User: The target is a glutaredoxin family protein from Pseudomonadota.

Target sequence: MTDDRLVLSIYSRPECHLCDEMVEALKKWQQRFNFKIEIIDIDKDSRLTARFAARIPLLTMADTEICEYHLDEFALLDFLENKG

Starting minibinder: SREWDEIRDDLRFYGRRLNRDYTELLSGRDRGIDADEVRRLYEQFLRFARRGIRYVRRRGRERIRERLEFYIDYAERLYERILEEIERLRRRRR

A model of the two together, with the target as the first chain:
């Protein structure tokens, strides 16, 4: 067993102001909650682009969608406290 | 405690409504969200925030106080960002 931390994924794209803002906001939460951030560039896979281009940034964990366009910190806190 | 749980749930409810309005504004799917709607939501949030402050004074638990402060700080900044976005969109739409 190496790292069992929760992984939160952001579907994102380069040169995306809202994406940058969501990443910045999420990093502040790492000071209080132990999770990893995975940034998924949707433009590296045409299937991801087709699925997510109108919905970036989109924050997920596994198949669960948490919020889109900006970090909903109420939703995030609810998610992190109930994940156990 | 049941009292804090009720306060927390109401804060989350109104805070999530503010977040939904902001998401709609940012998505371009905005249905004409205006400042009066957002102000009413924020005023309801503040009602429960004041109840939270009174609860914390009686109970004094550090973890709950920190969470309440977070909710209040975040909701205030969210409200300001929403009003700024509404004004920005109003100038562009004519």
């Amino acid at each position: 067993m190496t790292d069992d931390r929760l992984v939160l994924s952001i579907y994102s794209r380069p040169e995306c102001h809202l994406c940058d803002e969501m990443v910045e906001a999420l990093k502040k939460w790492q000071q209080r909650f132990n999770f990893k951030i995975e940034i998924i560039d949707i433009d590296k896979d045409s299937r991801l682009t087709a699925r997510f281009a109108a919905r970036i940034p989109l924050l997920t964990m596994a198949d669960t969608e948490i919020c889109e366009y900006h970090l909903d910190e109420f939703a995030l806190l609810d998610f992190l406290e109930n994940k156990g | 405690s049941r009292e804090w749980d009720e306060i927390r749930d109401d804060l989350r409810f109104y805070g999530r409504r503010l977040n939904r309005d902001y998401t709609e504004l940012l998505s371009g799917r905005d249905r004409g969200i205006d400042a009066d709607e957002v102000r009413r939501l924020y005023e309801q949030f503040l009602r429960f925030a004041r109840r939270g402050i009174r609860y914390v004074r009686r109970r004094g638990r550090e973890r709950i106080r920190e969470r309440l402060e977070f909710y209040i700080d975040y909701a205030e900044r969210l409200y300001e960002r929403i009003l700024e976005e509404i004004e920005r969109l109003r100038r562009r739409r004519r």

Model: All structures and binding outcomes here are computed predictions, not measurements.

User: What happens if the binder takes L to F at position 26, S to T at 27 and F to Y at 70?

Model: Predicted affinity is lower than at the start. Binder F26 loses target Y69, while binder Y70 trades packing on target E73 and L77 for hydrogen bonds to K28 and E73. These bonds may not repay the lost packing.

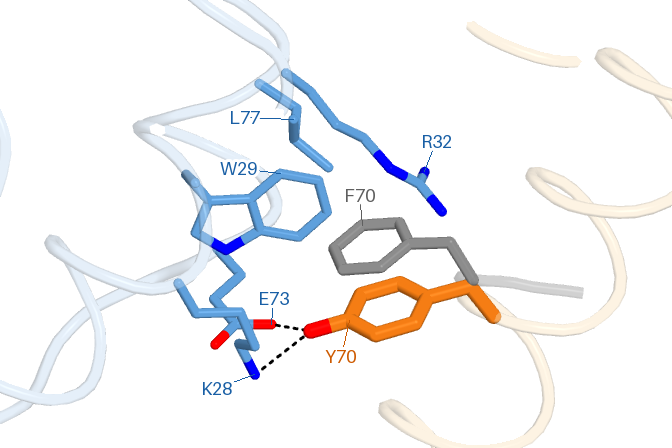
F to Y at position 70 (old side chain gray, new orange), with target K28, W29, E73 and L77 in blue. Each close-up shows one of several predicted models, with close polar atoms joined by dashes; the text follows the consensus of the predictions, so the two can differ.

User: What about L to K at position 11, N to E at 19 and L to K at 26?

Model: This candidate scores far below the start, with no reliable pose. Plausibly, binder E19 repels target D72, which N19 hydrogen-bonds, and K26 suits the patch around target L18 poorly.

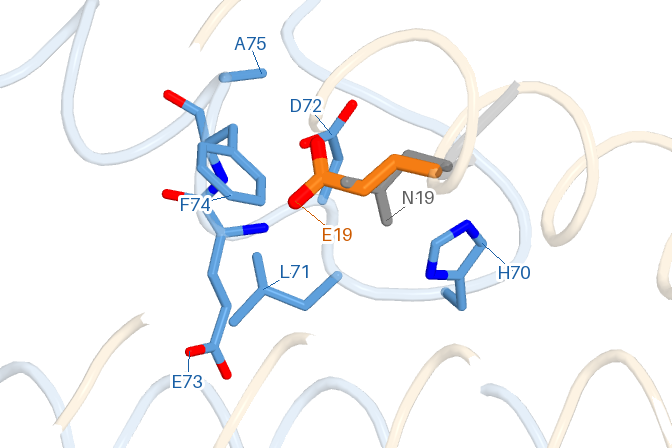
N to E at position 19, overlaid on the earlier pose, near target H70 and D72.

User: And Y to F at position 22 with R to E at 67?

Model: It scores level with the start, which stays the best design so far. Binder F22 still rests against target H70. Binder E67 gives up target L77 and the salt bridge to E81, so those contacts look dispensable.

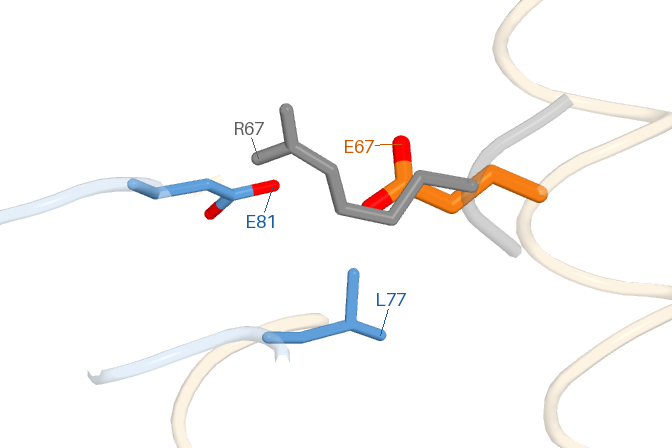
R to E at position 67, with target L77 and E81.

User: How about R to E at position 12, and L to I at both 26 and 78?

Model: Predicted affinity is much lower than the start's. Binder E12 replaces salt bridges to target D78 and E81 with a like charge beside D78, and binder I26 loses target L18 and H70. Both repulsion and poorer packing may contribute.

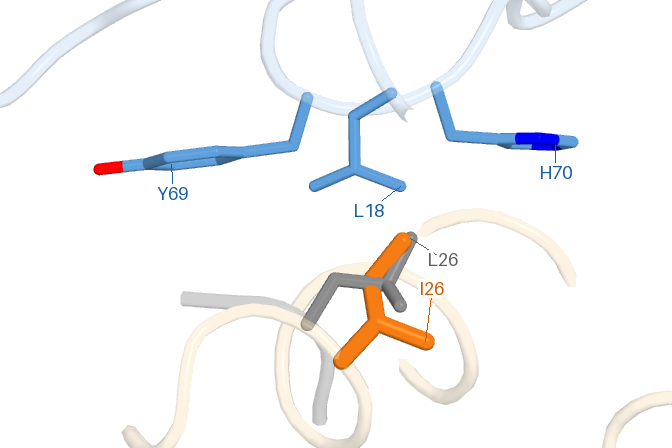
L to I at position 26, with target L18, Y69 and H70.

User: What of R to P at position 12, R to V at 16 and L to P at 78?

Model: It is far inferior to the start by the score and cannot be placed with confidence. Two binder arginines that touch the target are gone, and the prolines probably disrupt the first and third helices.

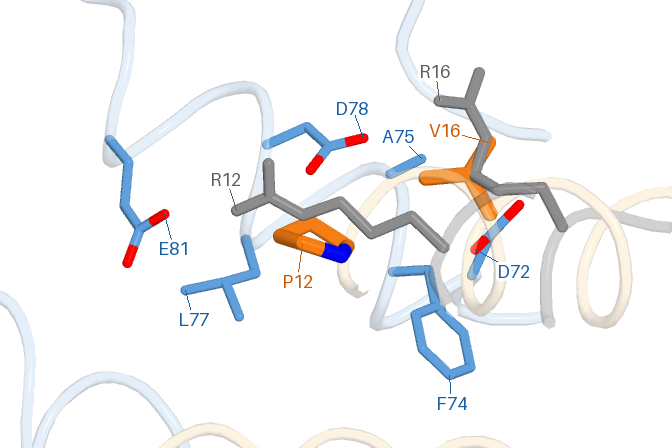
R to P at position 12 and R to V at 16, overlaid on the earlier pose, near target F74 and D78.

User: And Y to N at position 22 with S to I at 27?

Model: The pair is predicted to destabilize the starting complex greatly. Binder I27 keeps target Y69, but N22 only grazes target H70, suggesting that position needs more nonpolar bulk. Binder L26 also loses target Y69, and binder R29 its salt bridge to target E68.

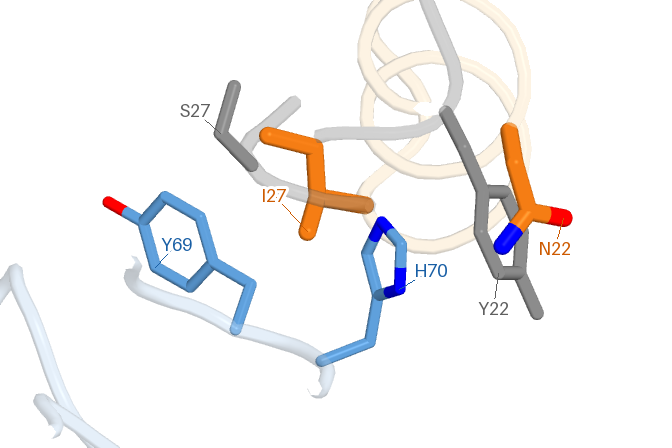
Y to N at position 22 and S to I at 27, with target Y69 and H70.

User: What do L to I at position 11, G to Y at 15 and S to N at 27 do?

Model: They score far below the start, leaving the pose uncertain. Binder G15 lies just within reach of target F74, so a tyrosine there may lack room.

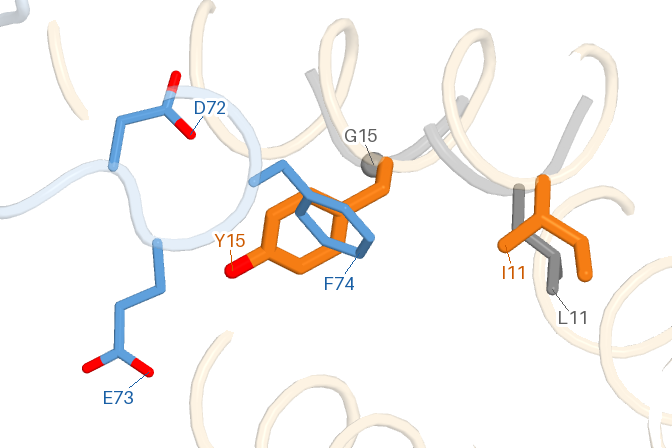
G to Y at position 15 and L to I at 11, overlaid on the earlier pose, near target F74.

User: How about N to K at position 19, Y to S at 22 and Y to F at 74?

Model: Predicted affinity is far lower than the start's, and no dependable pose emerges. Binder Y74 hydrogen-bonds to the backbone of target L71 and E73, which a phenylalanine side chain cannot do, though the two mutations facing target H70 could matter as much.

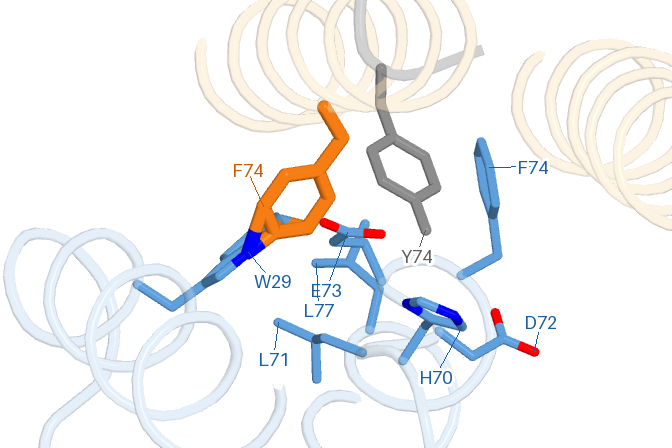
Y to F at position 74, with target L71, E73 and F74.

User: And N to H at position 19, L to I at 26 and R to I at 29?

Model: By the score, this is far inferior to the start, and its placement is unresolved. Binder I29 cannot form the salt bridge to target E68, and H19 may be too bulky beside target H70 and D72.

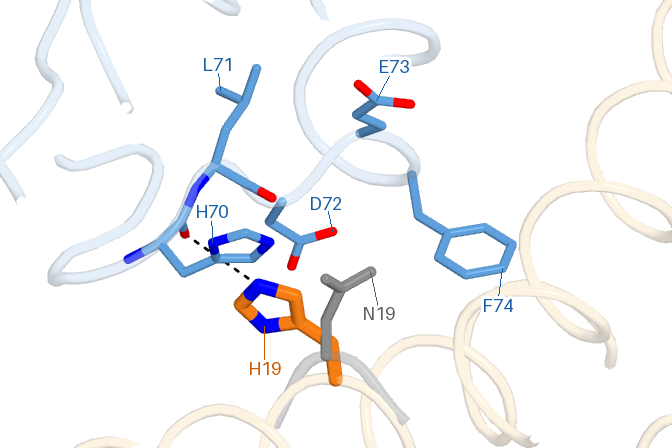
N to H at position 19, with target H70 and D72.

User: What about R to I at position 16 with N to Y at 19?

Model: It scores far below the start, again without a trustworthy pose. A large ring likely disrupts the hydrogen bonds of binder N19, and isoleucine may not match the reach of binder R16 across target F74 and A75.

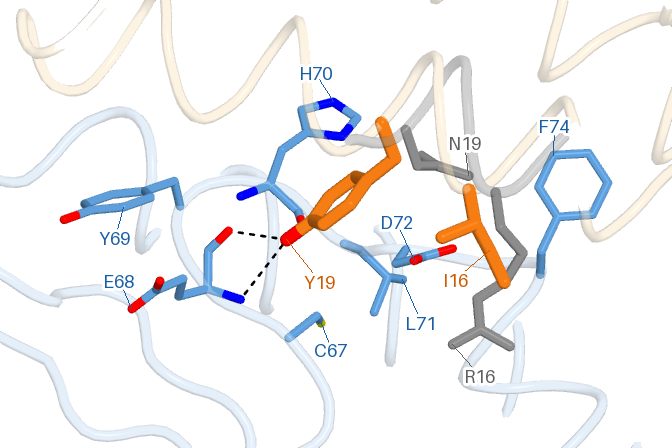
N to Y at position 19 and R to I at 16, with target H70, D72 and F74.

User: And L to R at position 26 with Y to R at 74?

Model: These mutations are predicted to destabilize the starting complex sharply. Binder R26 and R74 gain salt bridges to target E21 and E73 respectively, but lose packing on target L18, Y69 and F74, along with the tyrosine's backbone hydrogen bonds. Charge pairing seems a poor substitute for that fit.

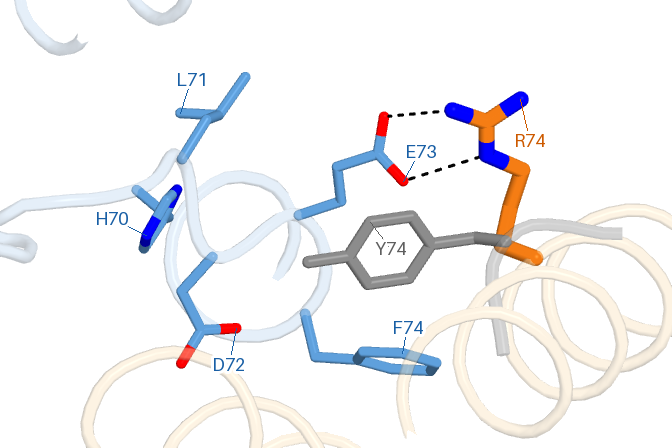
Y to R at position 74, with target L71, E73 and F74.

User: What comes of T to D at position 23 and Y to L at 71?

Model: Predicted affinity is much lower than the start's. Binder D23 keeps the threonine's contacts, while binder L71 loses target L77. Elsewhere, contact with target A75, the backbone hydrogen bond with H70 and the salt bridge to E68 disappear. These losses may add up, despite a new hydrogen bond to H70.

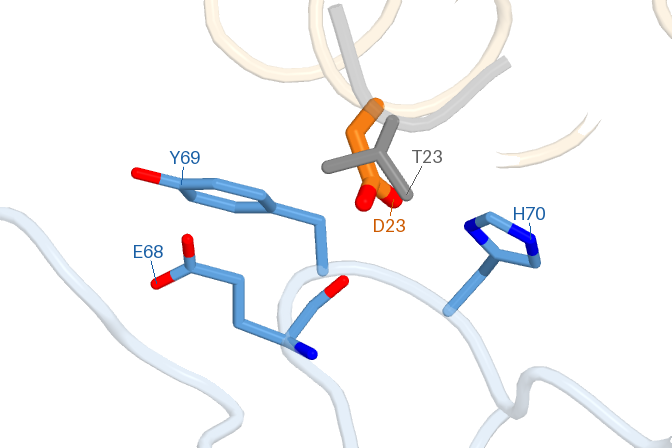
T to D at position 23, with target E68, Y69 and H70.

User: How about L to A at position 11, G to L at 15 and Y to D at 22?

Model: The candidate scores far below the start and has no convincing pose. Binder L15 may crowd target F74, and binder D22 offers target H70 little nonpolar surface.

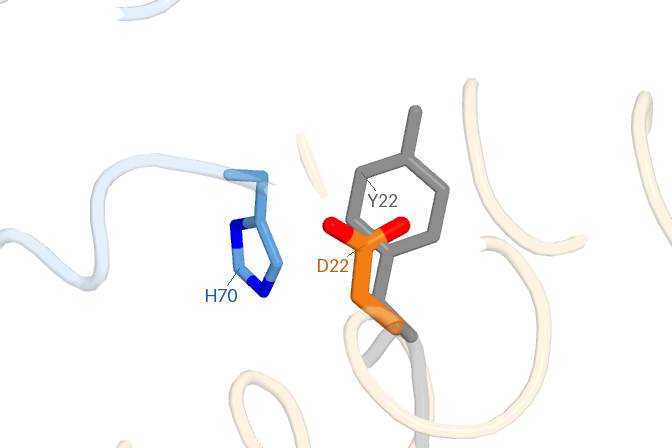
Y to D at position 22, overlaid on the earlier pose, near target H70.

User: And L to F at position 11, R to M at 16 and L to I at 78?

Model: It is inferior to the start by the score. Binder positions 11 and 78 remain marginal contacts, but M16 loses target A75 and only brushes F74, which may explain the drop.

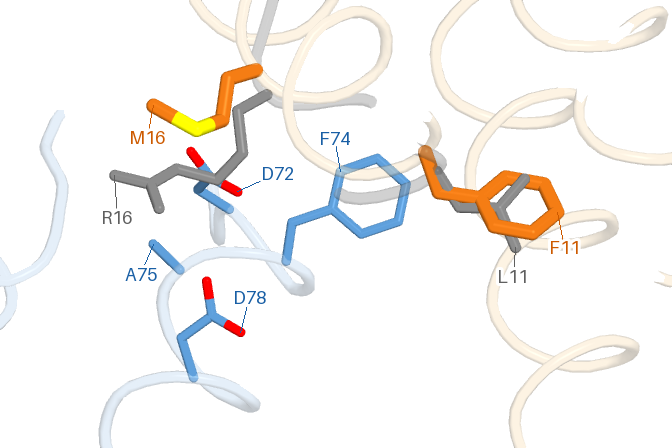
R to M at position 16 and L to F at 11, with target F74 and A75.

User: What about N to S at position 19, Y to L at 22 and E to L at 24?

Model: Predicted affinity is higher, making this the best design so far, and all three mutations carry forward. Binder S19 keeps the hydrogen bonds with target H70 and D72 and adds another to H70. Binder L22 still lies against that histidine, and L24 has no lasting target contact. The compact serine may fit better, but its effect is not isolated.

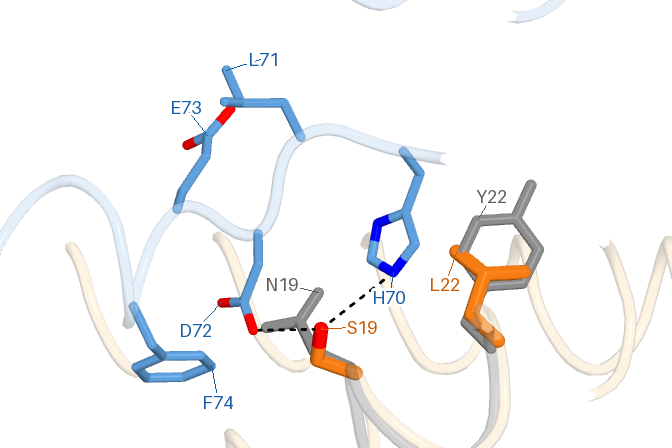
N to S at position 19 and Y to L at 22, with target H70 and D72.

User: On that design, what do G to D at position 32 and R to L at 67 do?

Model: Predicted affinity is essentially unchanged, so neither is kept. Binder D32 makes no steady contact, and L67 drops the salt bridge to target E81, which again seems optional. Binder Y71 gains packing on target L77, perhaps compensating as L67 withdraws from it.

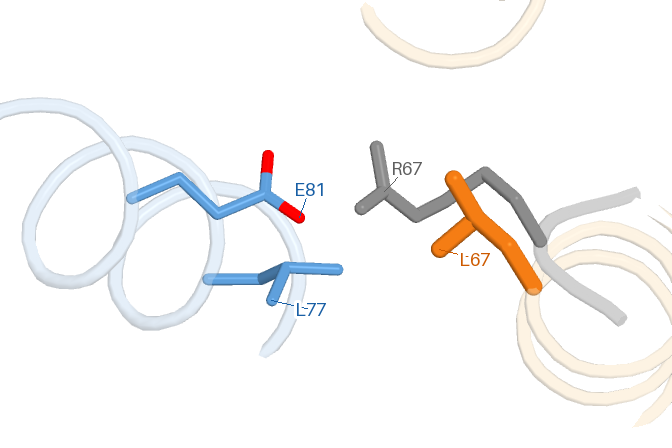
R to L at position 67, with target L77 and E81.

User: And S to Q at position 19 with R to K at 77?

Model: This scores below the best design so far. Binder Q19 loses the hydrogen bonds to target H70 and D72, perhaps because it is too long. Binder K77 also loses the arginine's salt bridge to target E73, so either mutation could contribute.

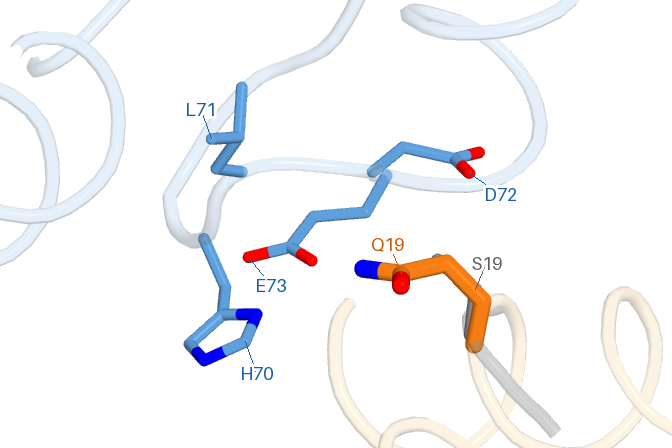
S to Q at position 19, with target H70 and D72.

User: How about R to H at position 12 with D to M at 21?

Model: The pair is predicted to stabilize the complex relative to the best design so far, and both are kept. Binder H12 swaps a salt bridge to target D78 for a hydrogen bond and settles against target F74, while binder R77 loses its bridge to target E73. The new packing may help, though binder M21, with no steady target contact, could act indirectly.

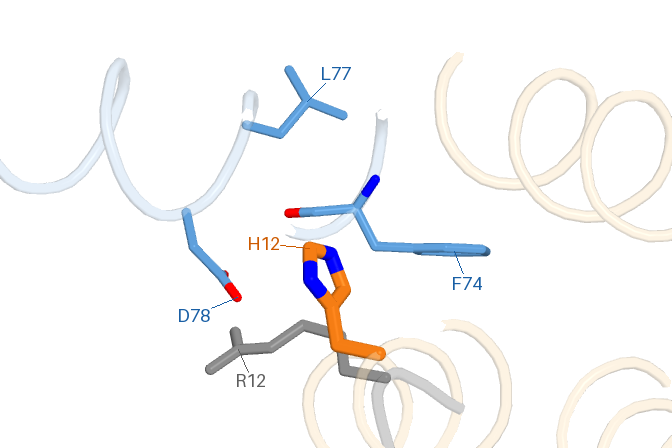
R to H at position 12, with target F74, L77 and D78.

User: Which design is best overall?

Model: The one carrying H12, S19, M21, L22 and L24, which scores far above the start and has a confidently predicted interface.

Its sequence: SREWDEIRDDLHFYGRRLSRMLTLLLSGRDRGIDADEVRRLYEQFLRFARRGIRYVRRRGRERIRERLEFYIDYAERLYERILEEIERLRRRRR

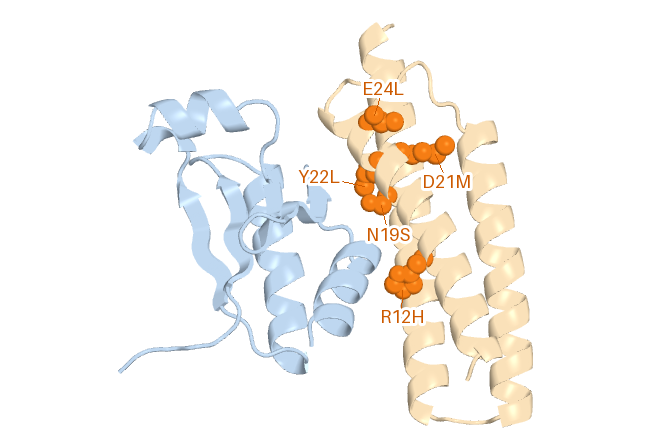
The final complex, with the target pale blue, the binder pale orange and side chains that differ from the start as orange spheres.

User: What does this target want from a binder?

Model: The predictions favor close packing and hydrogen bonding along target E68 to D78, though every candidate combines mutations, so single-position preferences are inferences. On the binder's first helix, they favor histidine or arginine at 12 for target D78, arginine at 16 over target F74 and A75, and a small polar residue at 19 for target H70 and D72. Binder position 22 suits leucine or an aromatic ring, and T23 and L26 cover target Y69 and H70. On the third helix, they favor keeping binder F70, Y71 and Y74, the last bonding to the target backbone, whereas position 67 tolerates change.

They disfavor helix prolines, an acid at binder position 12, bulk at 15 or 19, small polar residues at 22, and trading snug packing at 26 and 74 for salt bridges.